# An antibody against a bacterial DUF6471 domain-containing protein

A glycine near the end of a helix marks this site on the DUF6471 domain-containing protein: with no side chain, it leaves its backbone open to approach. Every structure and binding outcome here is predicted by computation, and none is measured.

Target: MKMPEDWNQRATAILKSILTRRNIKYHELARMLNGIGIDETQGSISNKISRGTFSFAFFIQCMEVLNINEVRLD

Starting antibody Fv: VH: EVQLVQSGAEVKKPGASVKVSCKASGYTSTAYLIHWVRQAPGQGLEWIGYIRPLDGKTTYRRKFQGRVTMTADTSTSTVYMELSSLRSEDTAVYYCARLEITPNALFRLYWGQGTLVTVSS VL: DVQVTQSPSSLSASVGDRVTITCRSSQSVEDEDLNVVISWYLHKPGKAPQLLIYEQTTRASGVPDRFSGSGSGTDFTLTISSLQPEDFATYYCQQSLLARLTFGQGTKVEIK

Co-folded model of the target and the binder:
């Protein structure tokens, strides 16, 4: 079993599911992040989410612009 | 009802500095950027830069680098823009504007009322 | 520094006329490695600028149907389908590149 890949895929799935449920496209997320001074682009977000290795700080920034105060991991 | 309320008009001599304040009322988050934009008489709108009140991060337009300083006081929900070495061409109405964010990726500036700064001998 | 060009600088028109104002952004709104957004503002003396169009084509809430935005890539147009007396104002194209803003030089619309 490839433990690092499983955890990365889990991180991807969590963030993607949040965005999908809220109908947020990557270019929209980029604009929202730019609104708090985070210099993100659609392409960079796509790569980060696909790899599943984005920082927890990045995740928190996403939750901030989505106005999400609580995230379930299950 | 979020409002941005700016300090009153100022008259300054060349070479002086001016510090304009912008106080948010009804404001709840310090992560949102506050932009500063000016308009000189008979001229268009000119972006100066922004500050993020949360941590004081700033970005200035190159033209103003070295003459502008933006600061924030989160305890009073107020940001400041200071412009130094004033010249007559700095005479303008200075606006602060807050960037609004919505779930639909709406990218909107919510503007203060403006502050007239006059630089004259 | 980034340039956004706007045309014409001024125009005169009668009530009921169709008015078009053009804007060219410095970078394409279709570039995935950039985050470029085009907006249109109306500005009257003594008032704060008013958002008309954002994300190139989307009319802001409360903005009359006579205002429309179009275009893609680097070329954009603001159209006023039937000019009204209250539309006397200066109009600005505004580019956001990440969080940096750039305004066009403005188009002054004068009512005959």
């Amino acid at each position: 079993m490839k433990m690092p890949e499983d955890w990365n895929q889990r991180a991807t799935a969590i963030l993607k599911s949040i965005l999908t449920r809220r109908n947020i496209k990557y270019h929209e997320l980029a604009r929202m992040l730019n609104g708090i001074g985070i210099d993100e682009t659609q392409g960079s977000i796509s790569n980060k989410i696909s790899r599943g290795t984005f920082s927890f700080a990045f995740f928190i920034q996403c939750m901030e612009v989505l106005n999400i105060n609580e995230v379930r991991l299950d | 009802e979020v409002q941005l309320v700016q300090s009153g008009a100022e008259v300054k001599k060349p070479g002086a500095s001016v510090k304009v304040s912008c106080k948010a009322s009804g404001y709840t988050s310090t992560a949102y950027l506050i932009h500063w934009v000016r308009q000189a008489p008979g001229q268009g709108l000119e972006w100066i830069g922004y500050i993020r009140p949360l941590d004081g991060k700033t970005t200035y337009r190159r033209k103003f680098q070295g003459r502008v300083t933006m600061t924030a006081d989160t305890s009073t929900s107020t940001v400041y823009m200071e412009l130094s070495s004033l010249r007559s061409e700095d005479t303008a109405v200075y606006y602060c504007a807050r960037l609004e964010i919505t779930p639909n990726a709406l990218f909107r500036l919510y503007w203060g009322q403006g502050t007239l700064v006059t630089v004259s001998s | 520094d980034v340039q956004v060009t706007q045309s014409p600088s001024s125009l005169s028109a009668s009530v009921g006329d169709r008015v078009t104002i053009t804007c060219r952004s410095s970078q394409s709104v279709e570039d995935e490695d950039l985050n470029v957004v085009i907006s249109w503002y109306l500005h009257k003396p003594g008032k704060a600028p008013q958002l008309l169009i954002y994300e190139q084509t989307t009319r802001a809430s409360g903005v009359p149907d006579r205002f429309s935005g179009s275009g893609s890539g680097t070329d954009f147009t603001l159209t006023i389908s039937s000019l009204q007396p209250e539309d006397f104002a200066t109009y600005y194209c505004q580019q956001s590149l990440l969080a940096r803003l750039t305004f066009g030089q403005g188009t002054k619309v004068e009512i005959k």

HC and LC denote the antibody's heavy and light chains, each numbered sequentially. Every trial is compared with the current lead, initially the starting design.

## The light-chain loops and their neighbours

Problem 1. LC L98 rests against target N34 and D39, LC L34 grazes target T41, and HC A105 has no steady contact. What follows from LC L98→N, LC L34→G and HC A105→S?

Solution. The variant is predicted to bind much more weakly and has no reliable pose. Losing both leucines may remove useful packing, but the mutations cannot be separated.

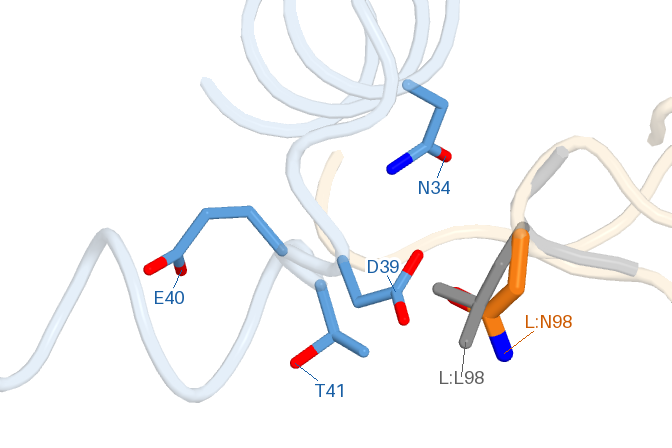
LC L98→N overlaid on the earlier pose near target N34 and D39, with the old side chain gray, the new one orange and target residues blue. Throughout, dashed lines are the polar contacts of just the one model drawn; the discussion ignores those that don't recur across predictions.

Problem 2. HC K57 hydrogen-bonds to the backbone of target G37, LC D33 brushes target T41 and G43, and LC L98 meets target N34 and D39. What do HC K57→D, LC D33→N and LC L98→S do?

Solution. Predicted binding is about unchanged, and the current lead stays. LC S98 hydrogen-bonds to target D39, perhaps offsetting contacts lost at HC position 57 and LC E32.

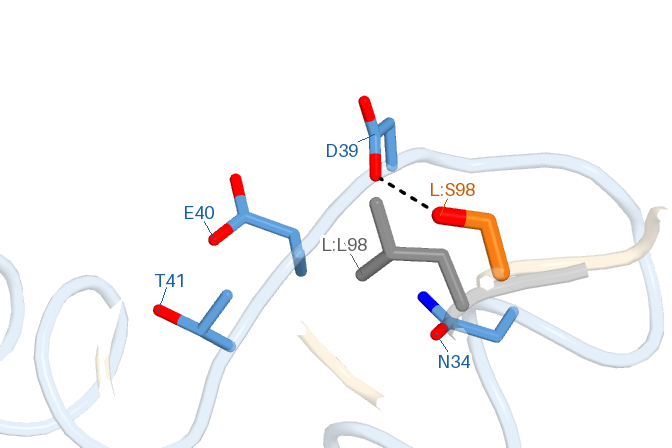
LC L98→S beside target N34 and D39.

Problem 3. What if HC K57→D and LC D33→N come alone, changing the same partners of target G37, T41 and G43?

Solution. The pair is predicted to destabilize the complex, leaving its geometry uncertain. Aspartate cannot donate lysine's hydrogen bond, a plausible cost. Only LC L98→S separates this variant from the previous one, so serine appears helpful in that background.

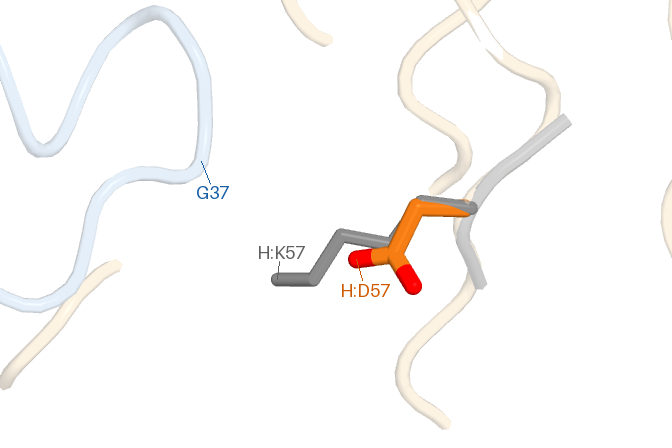
HC K57→D overlaid on the earlier pose near target G37.

Problem 4. LC N35 hydrogen-bonds to target N34, LC V37 leans on target R31, and LC D33 skims target T41 and G43. How do LC D33→S, N35→Y and V37→Q fare?

Solution. Much weaker binding is predicted, with no dependable arrangement. The larger tyrosine and glutamine may crowd the target helix.

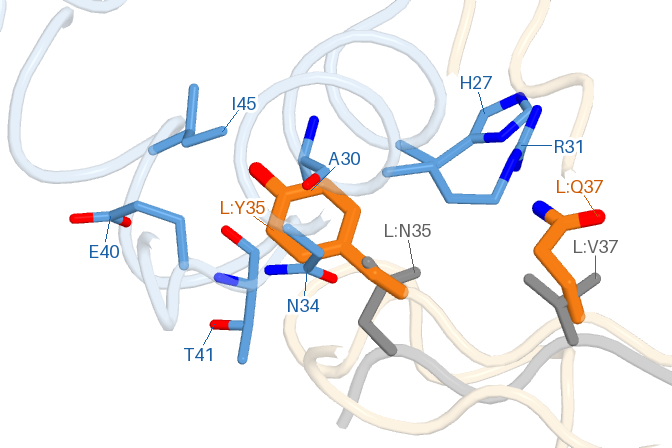
LC N35→Y and V37→Q overlaid on the earlier pose near target A30, R31 and N34.

Problem 5. LC E32 lies against target Q42 and shares a backbone hydrogen bond with target G43, while LC L98 contacts target N34 and D39. What comes of LC E32→D and L98→D?

Solution. This design is predicted to bind more weakly. Its contacts are unresolved, though LC D98 could repel the similarly charged target D39.

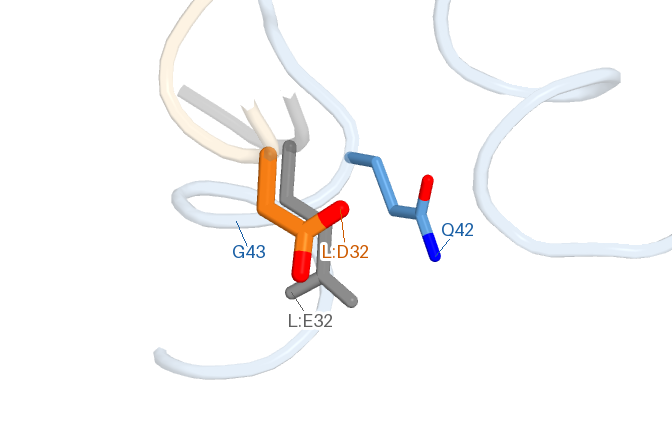
LC E32→D beside target Q42 and G43.

Problem 6. LC L34 just reaches target T41, and LC L98 sits against target N34 and D39. What happens with LC L34→N and L98→S?

Solution. The mutations are predicted to destabilize the complex, and no clear pose emerges. Since LC S98 appears helpful in trial 2, suspicion falls on losing LC L34, which might support its loop's shape.

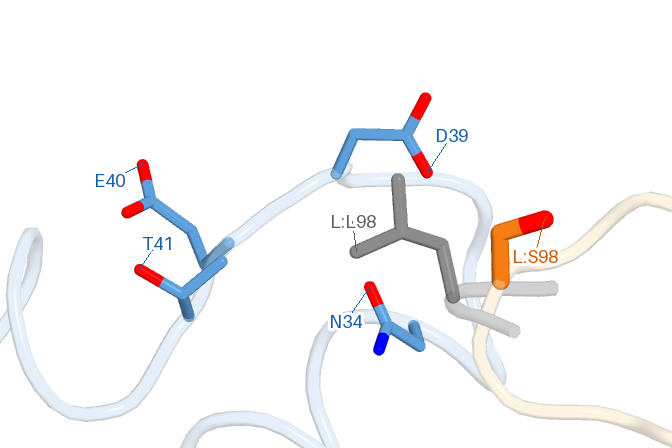
LC L98→S near target N34, D39 and T41.

## The helix face around target R31

Problem 7. HC N104 and R108, in the third heavy-chain loop, lack steady target contacts, while LC V37 touches target R31. What is the effect of HC N104→R, HC R108→L and LC V37→T?

Solution. The variant is predicted to bind much more tightly and becomes the current lead, carrying all three mutations forward. LC T37 still meets target R31, and HC R104 only grazes target E28 and R31. Elsewhere, HC P103 gains packing against target I24 and E28, and HC R52 bonds to the backbone of target G37, while HC L33 and LC E32 lose backbone hydrogen bonds. The loops may be settling differently, but no single mutation can take credit.

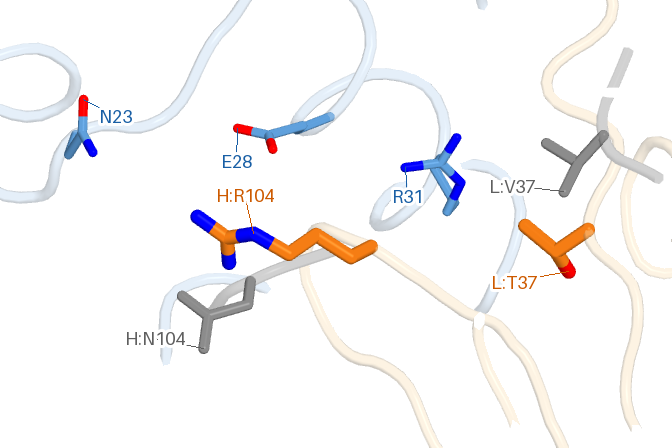
LC V37→T and HC N104→R near target E28 and R31.

Problem 8. LC E32 now hydrogen-bonds to target H27, and LC N35 to target R31 and the H27 backbone. How do LC E32→D and N35→T compare?

Solution. Predicted stability is about the same, so neither is kept. The shorter LC D32 only brushes target H27 and Q42. LC T35 may compensate by packing against target A30 and R31 and hydrogen-bonding to target N34.

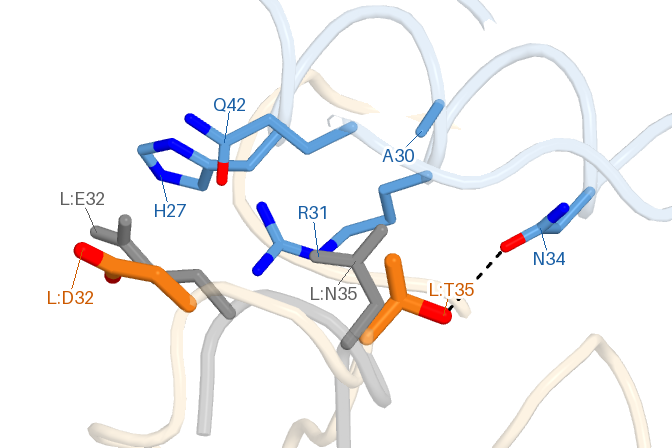
LC N35→T and E32→D near target H27, R31 and N34.

Problem 9. HC L106 covers target R31, N34 and G35, while LC E32 and N35 both bond to target H27. What results from HC L106→D, LC E32→H and LC N35→T?

Solution. The combination is predicted to destabilize the complex greatly, and no trustworthy pose is found. LC T35 is tolerated in trial 8, so placing a charge at the packed HC position 106 is a likelier cause, although LC H32 may contribute.

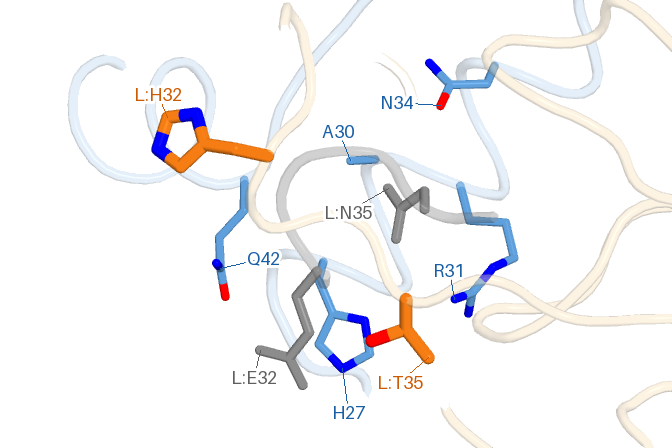
LC N35→T and E32→H overlaid on the earlier pose near target H27 and R31.

Problem 10. HC L106 lies over target R31, N34 and G35. HC T102 skims target R31 and M32, and LC L98 now only skims target N34, D39 and E40. What do HC T102→I, HC L106→T and LC L98→M bring?

Solution. The antibody is predicted to bind much more weakly. LC M98 packs against target N34, but HC T106 scarcely reaches target R31 and G35, and light-chain hydrogen bonds to target H27 and R31 disappear. Threonine may be too short to replace leucine here.

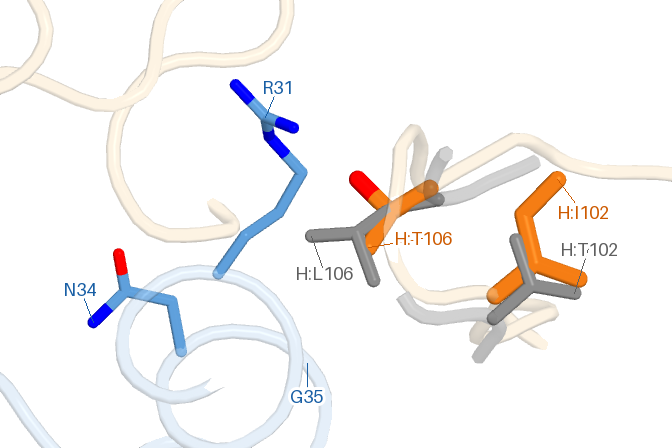
HC L106→T and T102→I near target R31, N34 and G35.

Problem 11. HC R104 brushes target E28 and R31, LC E32 bonds to target H27, and LC L98 grazes target N34, D39 and E40. What about HC R104→L, LC E32→D and LC L98→H?

Solution. Binding is predicted to stay roughly level, and the current lead remains. LC H98 hydrogen-bonds to target N34, LC D32 meets target Q42, and HC L104 keeps the same light contacts as arginine. A positive charge there therefore seems dispensable.

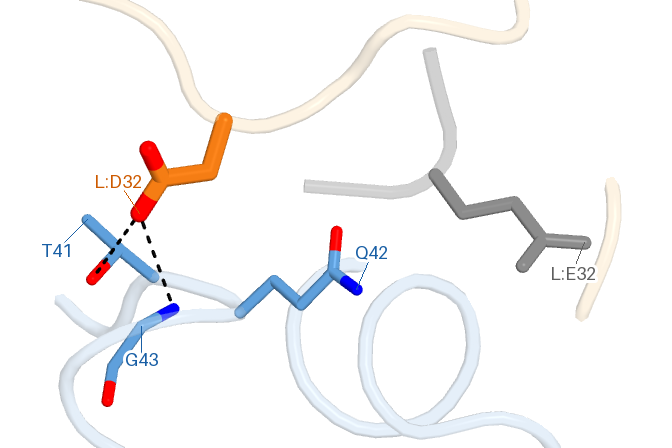
LC E32→D near target T41, Q42 and G43, with the earlier binder overlaid on the new pose.

Problem 12. HC R104 lightly touches target E28 and R31, and HC L106 fits against target R31, N34 and G35. How does the complex respond to HC R104→H and L106→Y?

Solution. Strong destabilization is predicted, without a settled pose. HC position 104 accepts a replacement in trial 11, which suggests that tyrosine is too bulky at HC position 106.

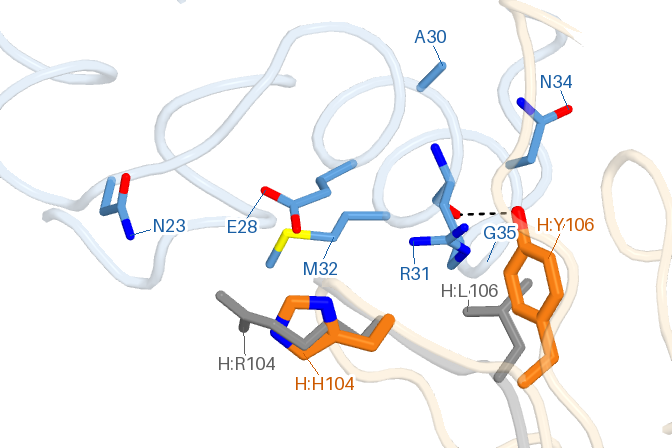
HC L106→Y and R104→H near target E28, R31, N34 and G35.

## The helix end around target G35 and I36

Problem 13. HC R52 hydrogen-bonds to the backbone of target I36 and G37, and LC T37 rests on target R31. Where do HC R52→H and LC T37→Y take the design?

Solution. It is predicted to bind far more weakly and cannot be placed reliably. Histidine may lack the reach for those backbone bonds, or tyrosine may crowd target R31.

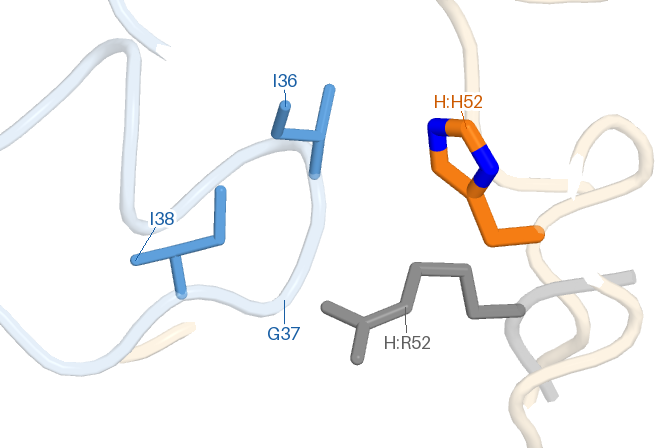
HC R52→H beside target I36, G37 and I38.

Problem 14. HC S29 hydrogen-bonds to target E64, HC Y50 grazes target G37, and HC A105 grazes target R31. What follows from HC S29→K, Y50→N and A105→W?

Solution. Together they are predicted to destabilize the complex greatly. Salt bridges form from HC K29 to target E64 and from LC E55 to target R31, but HC L106 loses target G35 and LC E32 loses target H27. Neither HC N50 nor W105 makes steady contact. The new charge pairs apparently cannot repay the disturbed fit.

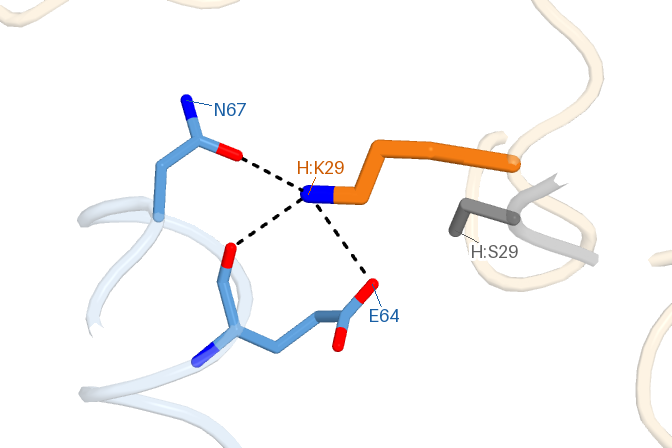
HC S29→K beside target E64 and N67.

Problem 15. HC L33, I101 and L106 surround target G35, also reaching target I36, M32 and R31, respectively. What happens with HC L33→Q, I101→V and L106→W?

Solution. The prediction is much weaker binding, with no well-defined pose. Making one side chain polar, one shorter and one bulkier probably spoils their shared nonpolar surface, though their separate effects are unknown.

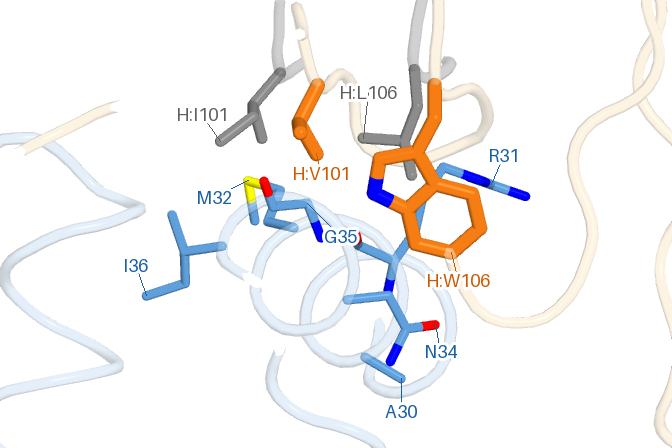
HC L106→W and I101→V overlaid on the earlier pose near target R31, M32 and G35.

Problem 16. HC A31 contacts target I36 and E64, and HC L33 spans target G35, I36 and G37. How do HC A31→W and L33→N fare?

Solution. The variant is predicted to bind more weakly. HC N33 hydrogen-bonds to the backbone of target G35 and still meets target I36, while HC W31 makes only glancing contact. Lost nonpolar packing may outweigh the new bond.

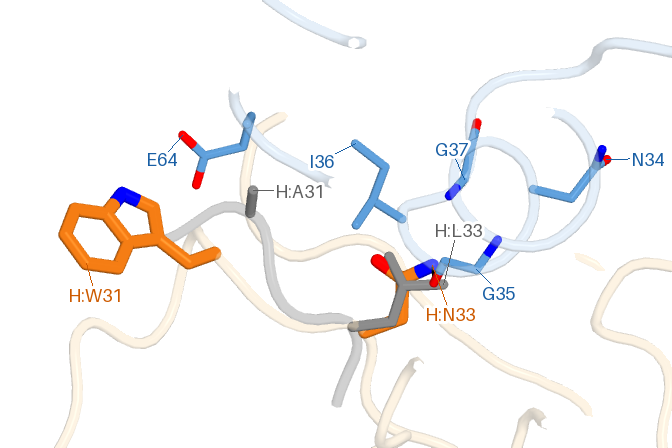
HC L33→N and A31→W near target G35, I36, G37 and E64.

Problem 17. HC I101 sits against target M32 and G35, and LC L98 brushes target N34, D39 and E40. What do HC I101→Y and LC L98→S do?

Solution. They are predicted to stabilize the complex, and both are kept. HC Y101 covers target M32, G35, I36 and V65, while LC S98 only skims target N34. HC K57 gains a salt bridge to target D39, although light-chain hydrogen bonds to target H27 and R31 are lost. The ring's wider hydrophobic coverage is a likely benefit, but this trial does not isolate it.

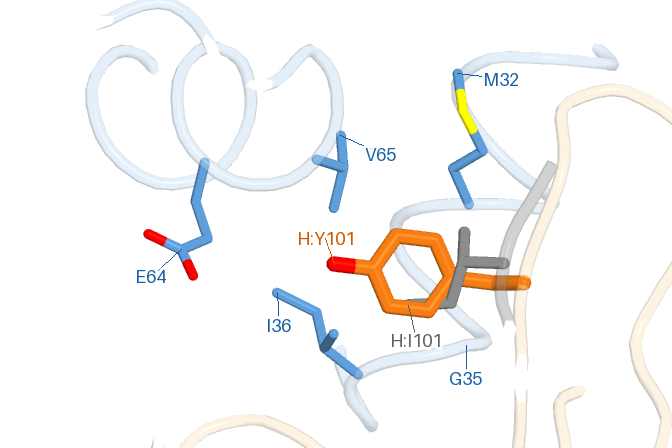
HC I101→Y beside target M32, G35, I36 and V65.

## The whole interface

The best design comes from trial 17 and carries HC I101→Y, N104→R and R108→L with LC V37→T and L98→S. It is predicted to bind much more tightly than the start, through a confidently modelled interface.

Final antibody Fv: VH: EVQLVQSGAEVKKPGASVKVSCKASGYTSTAYLIHWVRQAPGQGLEWIGYIRPLDGKTTYRRKFQGRVTMTADTSTSTVYMELSSLRSEDTAVYYCARLEYTPRALFLLYWGQGTLVTVSS VL: DVQVTQSPSSLSASVGDRVTITCRSSQSVEDEDLNVTISWYLHKPGKAPQLLIYEQTTRASGVPDRFSGSGSGTDFTLTISSLQPEDFATYYCQQSLSARLTFGQGTKVEIK

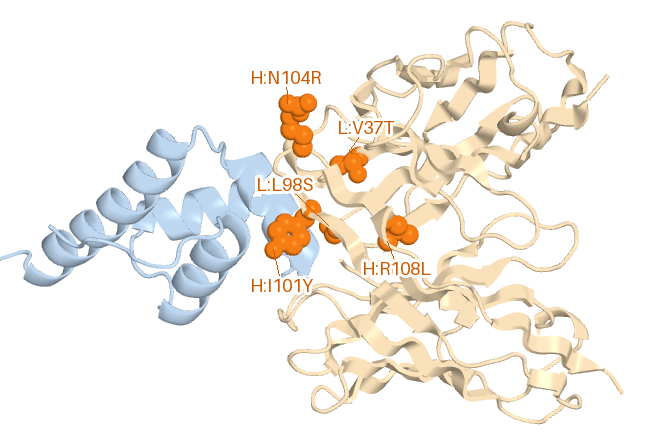
The final complex, with the target pale blue, the binder pale orange and side chains that differ from the start as orange spheres.

The predictions favor a fitted hydrophobic surface around target G35. Leucines at HC positions 33, 99 and 106 enclose it, a small HC A31 meets target I36, and an aromatic HC Y101 extends to target M32 and V65. Where the target helix ends, the long hydrogen-bond donors HC R52 and K57 reach its exposed backbone, and the lysine also pairs with target D39.

Along the helix, compact residues are favored: HC P103 against target I24, E28 and M32, and LC N35 and T37 against target R31. LC E32 covers target H27, though aspartate is tolerated in its place. HC position 104 and LC position 98 also allow some variety.

The warnings are inferences from combined mutations. The predictions disfavor charged, shorter or aromatic replacements for HC L106, polar replacements for HC L33, shorter side chains at HC positions 52 and 57, loss of LC L34, and added bulk at LC positions 35 and 37. An extra hydrogen bond or salt bridge does not appear to make up for lost packing around target G35.